Mutating a nanobody against bacterial NusG

The starting design is a nanobody of 112 residues, and it has no well-defined place on its target, the bacterial transcription termination/antitermination protein NusG. All structures and outcomes here come from computer prediction, not from the lab. Residues are numbered sequentially along each chain, with no antibody numbering scheme.

The target sequence: MAKNWYAITTYSGYETQVKAALEERIKSEKMEDFFGQILIPREKEDESEKGKKKGSRKSFFPGYLFIEMELTEKTWHLVRHTPRVTNFVGGQNPTPVPEKQISSILNQMEEGGFKPKPKVVFEEGDCVRVIEGPFANFTGTVEEVKAERQKLKVLVSIFGRATPVELDYNQVEKTG

The starting nanobody: EVQLVESGGGLVQAGGSLRLSCVASGITSSFEFLAWYRQPPGNERDWVATIYGDSPTYADSVKGRFTVSRDNAKNTLYLQMNSLEPEDTATYYCWDGFEDIWGQGTLVTVSS

Modelled complex:
């Protein structure tokens, strides 16, 4: 039987509960043959300090679930009327999520969730955007890299003037 | 290569409104899964709103005040922000969830 991937919307923050409710309803209505995986597109938490809740991991697609299923009137109805499901993306005529896009999501989840951005090696002349501080949202060019201290001198364009500003690696993002 | 460019940020008084735009440049066949995030000063990026197809979702802190929409003919994502509060001050970023690319951001400052 051919199954496709479909996206549904839920109340944000209830993705885990919706997945559990779906799994329970699929079993109780004996429709397991029509369903595959149910994915919450959520990065896995790094090891963290005590006090973090299991449900505190951030989803990189909040309010969405992806369901591998054969779409019929019965399966659509089962999913749509699960508590805290808002609707299928596409309503009564959902469009399957393209395989390329599902593969990207699955790869991120198989590697331990939504990955942090890779550490970027900065070089003199790189174009960067400031993402923190009073110069946030301005762009500039790296003038000097102080790798031992994880700092950069960036020539930031402010009101048409190139102004040297010292920034941390985590205050900038490499562009293009 | 697809690039995302945000615009429409600025200084606004509390209670005011702004409309942000995010324009995709380059050729894209997948402008389907788009989100707004924001980074308040000194804090990590927080999710604001997502739209997949025509199905939006919102963070609780912005429900009823913000509306996400898009115009596929213009490859443009919008964020209409109403009833702005000082806590909404942040750099706002758009994100293409399937291409995993971010815009450069646009700064919104809400003064009391």
């Amino acid at each position: 039987m051919a199954k496709n991937w479909y996206a549904i919307t839920t109340y944000s923050g209830y993705e885990t509960q919706v997945k559990a409710a779906l799994e329970e309803r699929i079993k109780s209505e004996k429709m397991e043959d029509f369903f595959g995986q149910i994915l919450i597109p959520r990065e896995k938490e790094d090891e963290s300090e005590k006090g973090k809740k299991k449900g505190s991991r951030k989803s990189f697609f909040p309010g969405y679930l992806f369901i591998e299923m054969e779409l019929t009137e019965k399966t659509w109805h089962l999913v749509r009327h699960t508590p805290r499901v808002t609707n299928f993306v596409g309503g009564q005529n959902p469009t399957p999520v393209p395989e390329k896009q599902i593969s990207s999501i699955l790869n991120q989840m198989e590697e331990g969730g939504f990955k942090p951005k890779p550490k970027v090696v900065f070089e003199e002349g790189d174009c960067v955007r400031v993402i923190e501080g009073p110069f946030a949202n301005f762009t500039g060019t790296v003038e000097e890299v102080k790798a031992e201290r994880q700092k950069l001198k960036v020539l930031v364009s402010i009101f048409g003037r190139a102004t040297p500003v010292e920034l941390d690696y985590n205050q900038v993002e490499k562009t293009g | 290569e697809v690039q995302l460019v945000e615009s429409g940020g600025g200084l606004v008084q509390a209670g005011g409104s702004l409309r942000l735009s995010c324009v995709a440049s380059g050729i894209t066949s997948s402008f389907e899964f788009l989100a707004w995030y924001r980074q308040p000063p000194g804090n990590e990026r927080d999710w604001v709103a997502t739209i997949y197809g025509d199905s939006p979702t919102y963070a609780d802190s912005v429900k009823g005040r913000f509306t996400v929409s898009r115009d596929n003919a213009k490859n443009t994502l919008y964020l209409q922000m109403n009833s702005l509060e000082p806590e909404d001050t942040a750099t706002y970023y758009c994100w293409d969830g399937f291409e995993d690319i971010w815009g450069q951001g646009t700064l919104v400052t809400v003064s009391s």

The first step gives the binder arginine in place of Ser30 and threonine in place of Ile51, and the pair is predicted to be about affinity-neutral. Adding a positive charge to CDR1 and a hydroxyl to CDR2 leaves the placement as uncertain as before. The starting design remains the best design so far.

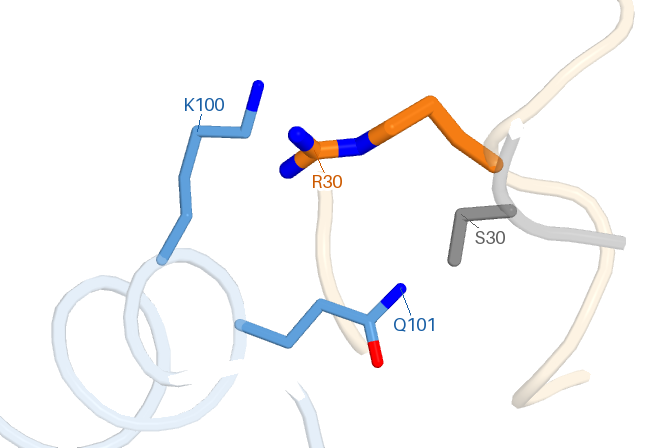
Arginine in place of binder Ser30 is shown with target Lys100 and Gln101, with the old side chain gray, the new one orange and the target's residues blue. Here and below, any dashes link polar atoms that lie close in one sampled model; only those that persist from model to model count as bonds in the text.

The binder carrying valine in place of Phe33 and isoleucine in place of Ser55 underperforms the best design so far in predicted binding. CDR1 loses an aromatic ring and CDR2 a hydroxyl, but without a reliable pose, contacts cannot explain the result.

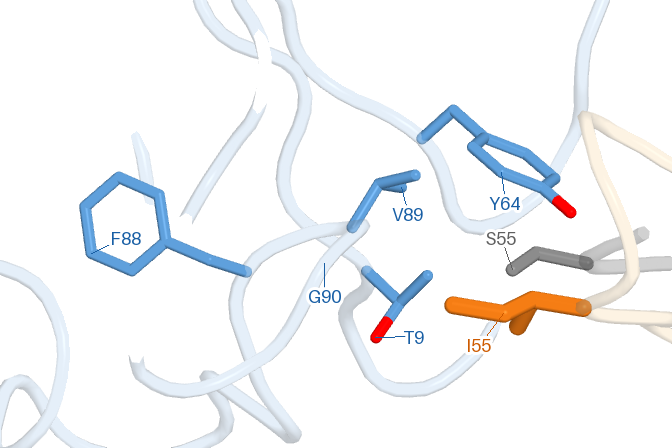
Isoleucine in place of binder Ser55 is shown with target Thr9, Tyr64 and Val89.

Relative to the best design so far, a variant with arginine in place of Thr50 and valine in place of Gly97 is expected to bind worse. Both mutations add bulk, in CDR2 and CDR3 respectively, and the binder still finds no settled position.

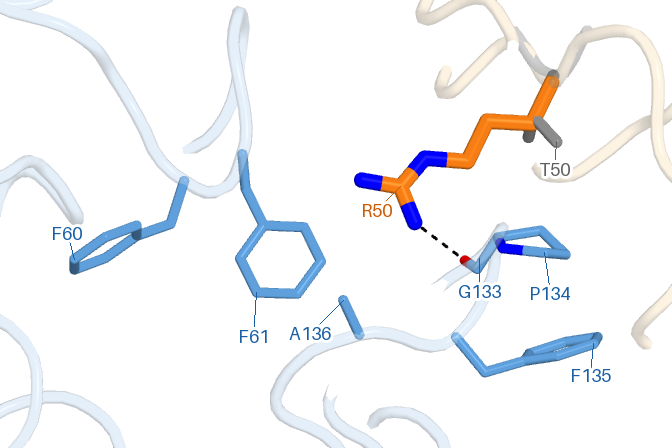
Arginine in place of binder Thr50 is shown with target Phe60, Phe61 and Phe135, the old binder laid onto the new pose.

With arginine in place of Ser55 and tryptophan in place of Thr57, the binder is modelled to bind less readily. Two small CDR2 hydroxyl residues become large ones, though the uncertain pose leaves us unable to point to a clash.

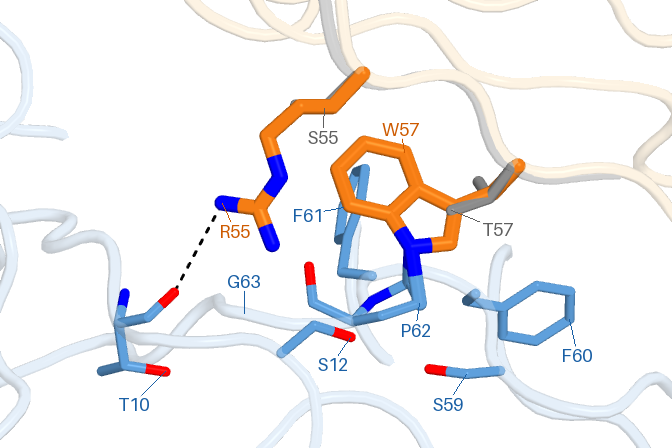
Tryptophan in place of binder Thr57 and arginine in place of Ser55 are shown with target Ser12, Phe61 and Pro62, the old binder laid onto the new pose.

Next come valine in place of Tyr52 and proline in place of Thr57, which together hurt computed binding. CDR2 gives up a ring, two hydroxyls and a backbone NH, and no dependable interface appears.

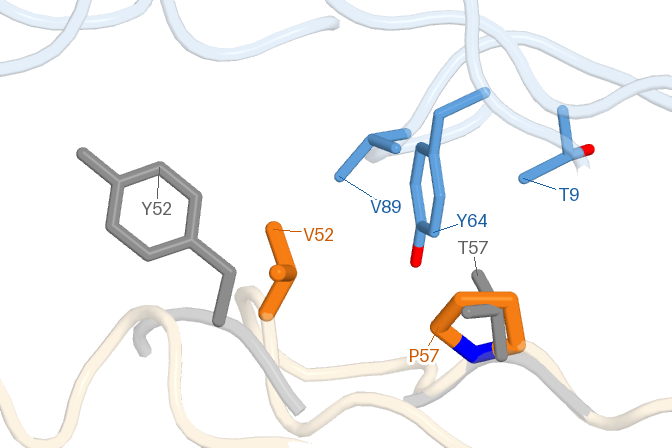
Valine in place of binder Tyr52 and proline in place of Thr57 are shown with target Thr9, Tyr64 and Val89, the old binder laid onto the new pose.

For glycine in place of Tyr52 and proline in place of Asp54, the prediction is reduced binding. Glycine loosens a backbone and proline restricts it, so CDR2 may change shape, but the pose is too uncertain to tell us why the pair fares worse.

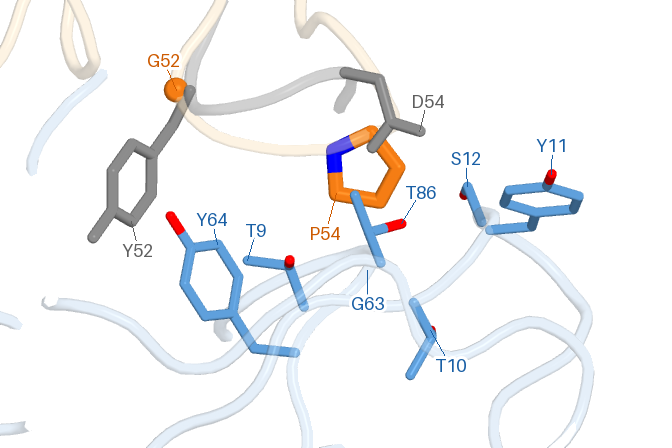
Glycine in place of binder Tyr52 and proline in place of Asp54 are shown with target Thr9, Tyr11 and Tyr64, the old binder laid onto the new pose.

Valine in place of Tyr52, now paired with tryptophan in place of Asp100 in CDR3, is predicted to be affinity-reducing. The placement stays unresolved. Every variant lacking Tyr52 has done worse, which hints that the ring matters, although each carries a second mutation.

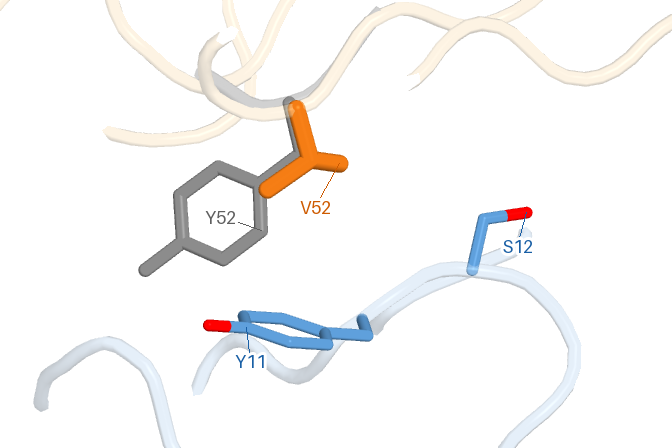
Valine in place of binder Tyr52 is shown with target Tyr11 and Ser12, the old binder laid onto the new pose.

The binder carrying tyrosine in place of Phe98 and asparagine in place of Asp100 falls short of the best design so far in modelled binding. These conservative CDR3 mutations add a hydroxyl and remove a negative charge without settling the pose. The starting design still stands.

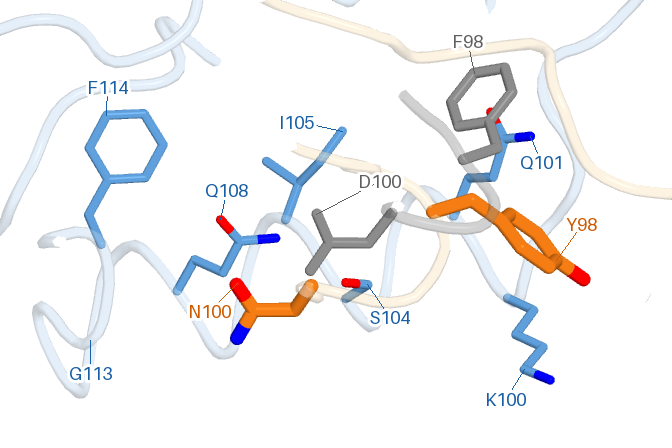
Tyrosine in place of binder Phe98 and asparagine in place of Asp100 are shown with target Gln101, Ile105 and Gln108.

Relative to that design, a variant with threonine in place of Pro56 and arginine in place of Asp100 is expected to bind better. Now there is an interface to read. Binder Arg100 lies against target Gln108 and forms a salt bridge with Glu111, both on a helix, while binder Thr56 only grazes target Tyr64. Reversing the charge to suit the glutamate is the likelier cause, though the mutations arrive together. Both are carried forward.

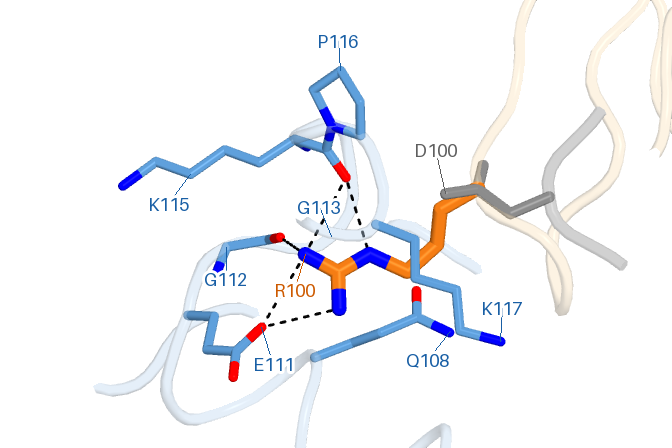
Arginine in place of binder Asp100 is shown with target Gln108, Glu111 and Lys117.

With proline in place of Phe33 and asparagine in place of Phe98, the binder is predicted to bind far more readily. Binder Pro33 rests on target Phe61, as the phenylalanine did. Binder Phe98 lay against target Gln101 and Ile105, whereas Asn98 only brushes Ser104 and Lys117. Elsewhere, binder Ser55 leaves target Val89, but Gln101 gains a hydrogen bond from the backbone of binder Phe31 and packing from Tyr52. Shedding two bulky rings may let the loops seat better against the helix. This becomes the best design so far.

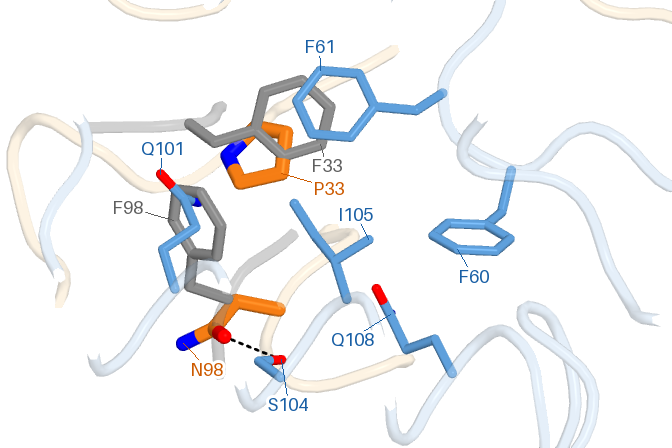
Asparagine in place of binder Phe98 and proline in place of Phe33 are shown with target Phe61, Gln101 and Ser104.

The next step tries arginine in place of Phe31 and aspartate in place of Arg100, which hurt computed binding greatly. Binder Phe31 packed against target Thr95 and Pro98, but Arg31 makes only glancing contact with Thr95 and Gln101. Binder Asp100 replaces the salt bridge with a negative charge close to target Glu111, a likely repulsion. The pose shifts, taking binder Trp47 off target Ser12 and binder Thr57 off target Thr9 and Gly63.

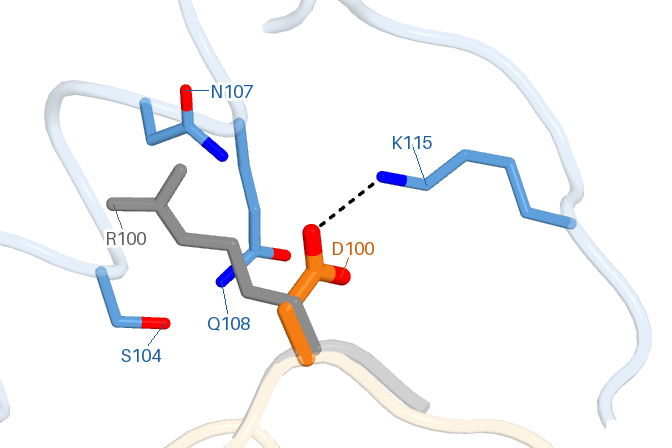
Aspartate in place of binder Arg100 is shown with target Ser104, Asn107 and Gln108, the old binder laid onto the new pose.

For isoleucine in place of Tyr52 and arginine in place of Thr57, the prediction is weaker binding. Binder Tyr52 reached target Ala7, Phe61, Tyr64, Phe66 and Val89 and hydrogen-bonded to Gln101, while isoleucine keeps only Phe61 and Tyr64. Binder Arg57 stays on target Thr9 and Tyr64, but loses Gly63 and moves its hydrogen bond from the backbone of Pro62 to that of Thr10. A smaller side chain at 52 probably covers this hydrophobic patch poorly, consistent with the earlier valine and glycine variants.

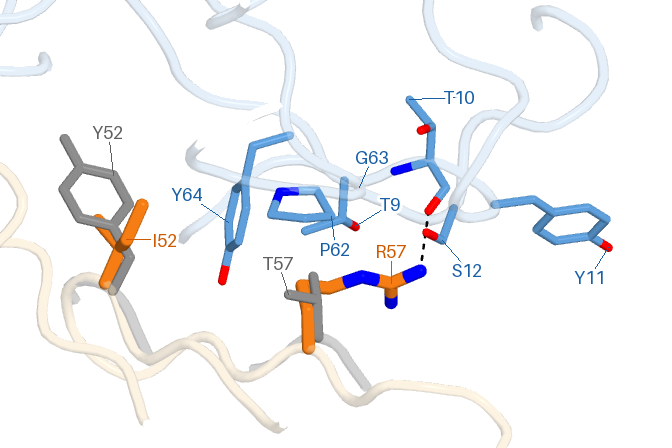
Isoleucine in place of binder Tyr52 and arginine in place of Thr57 are shown with target Thr9, Pro62 and Tyr64.

Phenylalanine in place of Pro33 and aspartate in place of Arg100, both starting residues, are predicted to be strongly affinity-reducing. Binder Phe33 touches target Gln101 and Ile105 as well as Phe61, so a wider reach does not guarantee a better design. Binder Asp100 meets target Ser104 and hydrogen-bonds to Asn107, with no bridge to Glu111. The pose moves, and binder Tyr37 loses target Phe114. Either mutation could be responsible.

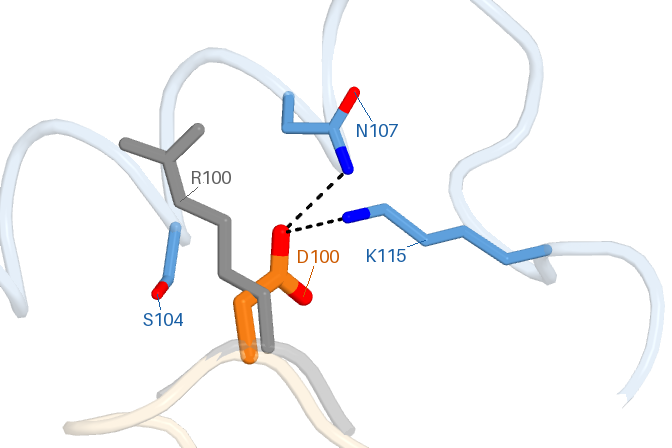
Aspartate in place of binder Arg100 is shown with target Ser104, Asn107 and Lys115, the old binder laid onto the new pose.

The binder carrying serine in place of Thr50 and phenylalanine in place of Trp95 falls far below the best design so far in predicted binding. Binder Thr50 sat against target Phe61 and Tyr64, and binder Trp95 against target Phe114. With both trimmed, there is no longer a trustworthy pose. These mutations look mild, which suggests that a close fit is needed at one site or both.

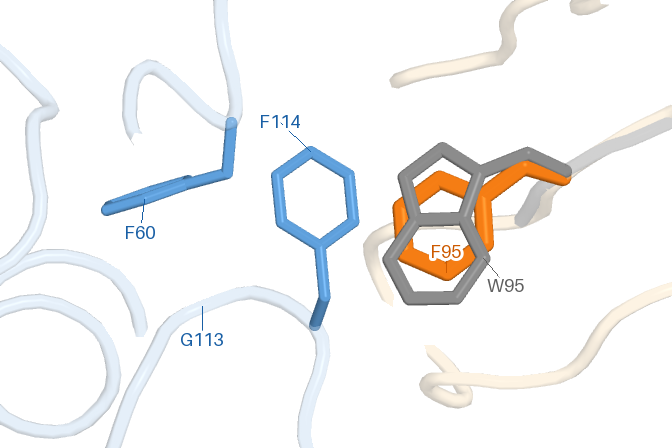
Phenylalanine in place of binder Trp95 is shown with target Phe60, Gly113 and Phe114, the variant laid onto the earlier design's pose.

Relative to the best design so far, a variant with tyrosine in place of Phe31 and histidine in place of Arg100 is expected to bind far worse. Binder Tyr31 adds a hydrogen bond to target Thr95 but loses Pro98. Binder His100, shorter than arginine and mostly uncharged, touches target Phe60 and hydrogen-bonds to Gln108 without bridging to Glu111. The binder shifts, and its Ser55 and Thr57 lose their hydrogen bonds to the target. Each variant that gives up Arg100 has moved and done far worse, pointing to the salt bridge as an anchor, though none isolates it.

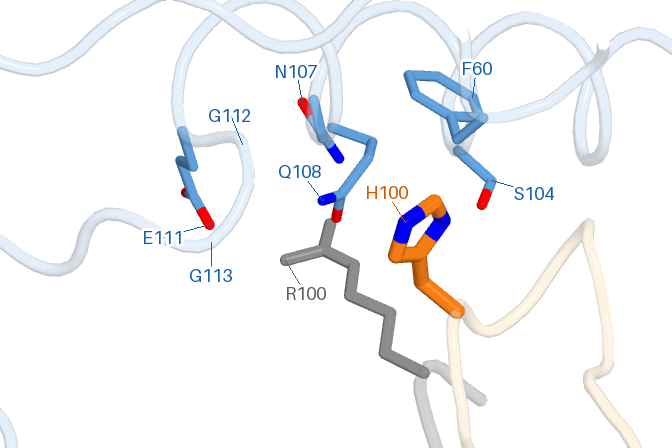
Histidine in place of binder Arg100 is shown with target Phe60, Gln108 and Glu111.

With proline in place of Thr56 and isoleucine in place of Gly97, the binder is modelled to bind more readily. Binder Ile97 keeps glycine's backbone hydrogen bond to target Gln108 and adds packing against Phe61, while the restored Pro56 only skims target Thr9 and Tyr64. Binder Tyr52 loses target Phe66 and its hydrogen bond to Gln101, but gains a backbone bond to Tyr64. Binder Phe31 also loses its bond to Gln101, while binder Ser55 returns to target Val89. Hydrophobic cover for Phe61 plausibly explains the gain, although valine at 97 was part of a poorer variant, alongside Arg50 in the unsettled starting design. Both mutations are kept.

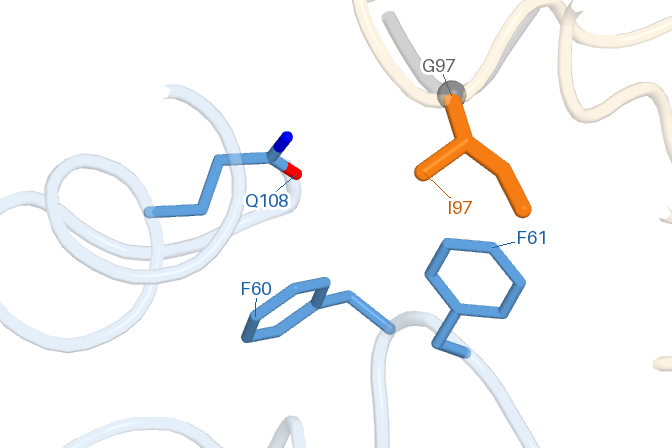
Isoleucine in place of binder Gly97 is shown with target Phe60, Phe61 and Gln108.

This is the best design overall, with a confidently modelled interface and far better predicted binding than the start. Its new residues are Pro33, Ile97, Asn98 and Arg100.

The final sequence: EVQLVESGGGLVQAGGSLRLSCVASGITSSFEPLAWYRQPPGNERDWVATIYGDSPTYADSVKGRFTVSRDNAKNTLYLQMNSLEPEDTATYYCWDINERIWGQGTLVTVSS

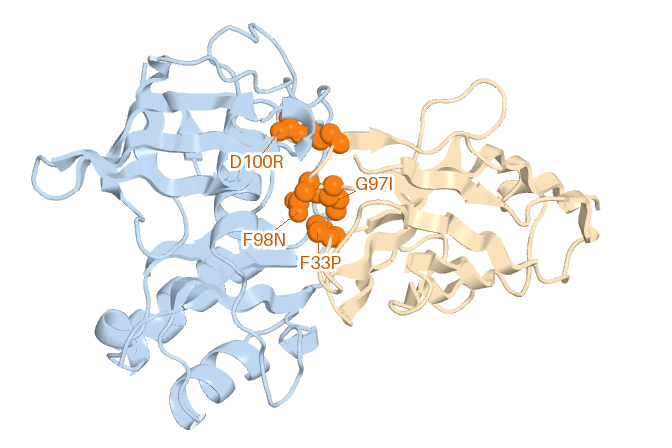
The whole final complex is shown with the target pale blue, the binder pale orange and the side chains that differ from the start as orange spheres.

What does NusG want from a binder? The predictions favor close packing around target Phe61 and Tyr64. A compact proline at binder position 33, threonine at 50 and hydrophobic isoleucine at 97 meet Phe61, and a broad tyrosine ring at 52 spans both. Small polar residues suit the edge, where binder Ser55 hydrogen-bonds through backbone to target Tyr64 and binder Thr57 bonds to the backbone of target Pro62. Binder aromatics complete the surface, with Trp95 and framework Tyr37 on target Phe114, framework Trp47 on Ser12 and Pro62, and Phe31 on Thr95.

Along the target's helix and the loop after it, the predictions favor polar and charged partners. Binder Asn98 hydrogen-bonds to target Gln101 and Ser104, binder Glu99 pairs with target Lys117, and the long, positive Arg100 reaches target Glu111. They disfavor an acid or histidine at 100, keeping bulky rings at both 33 and 98, a smaller residue at 52, and trimming 50 and 95 together. Because the mutations come in pairs, each preference for a single position remains an inference.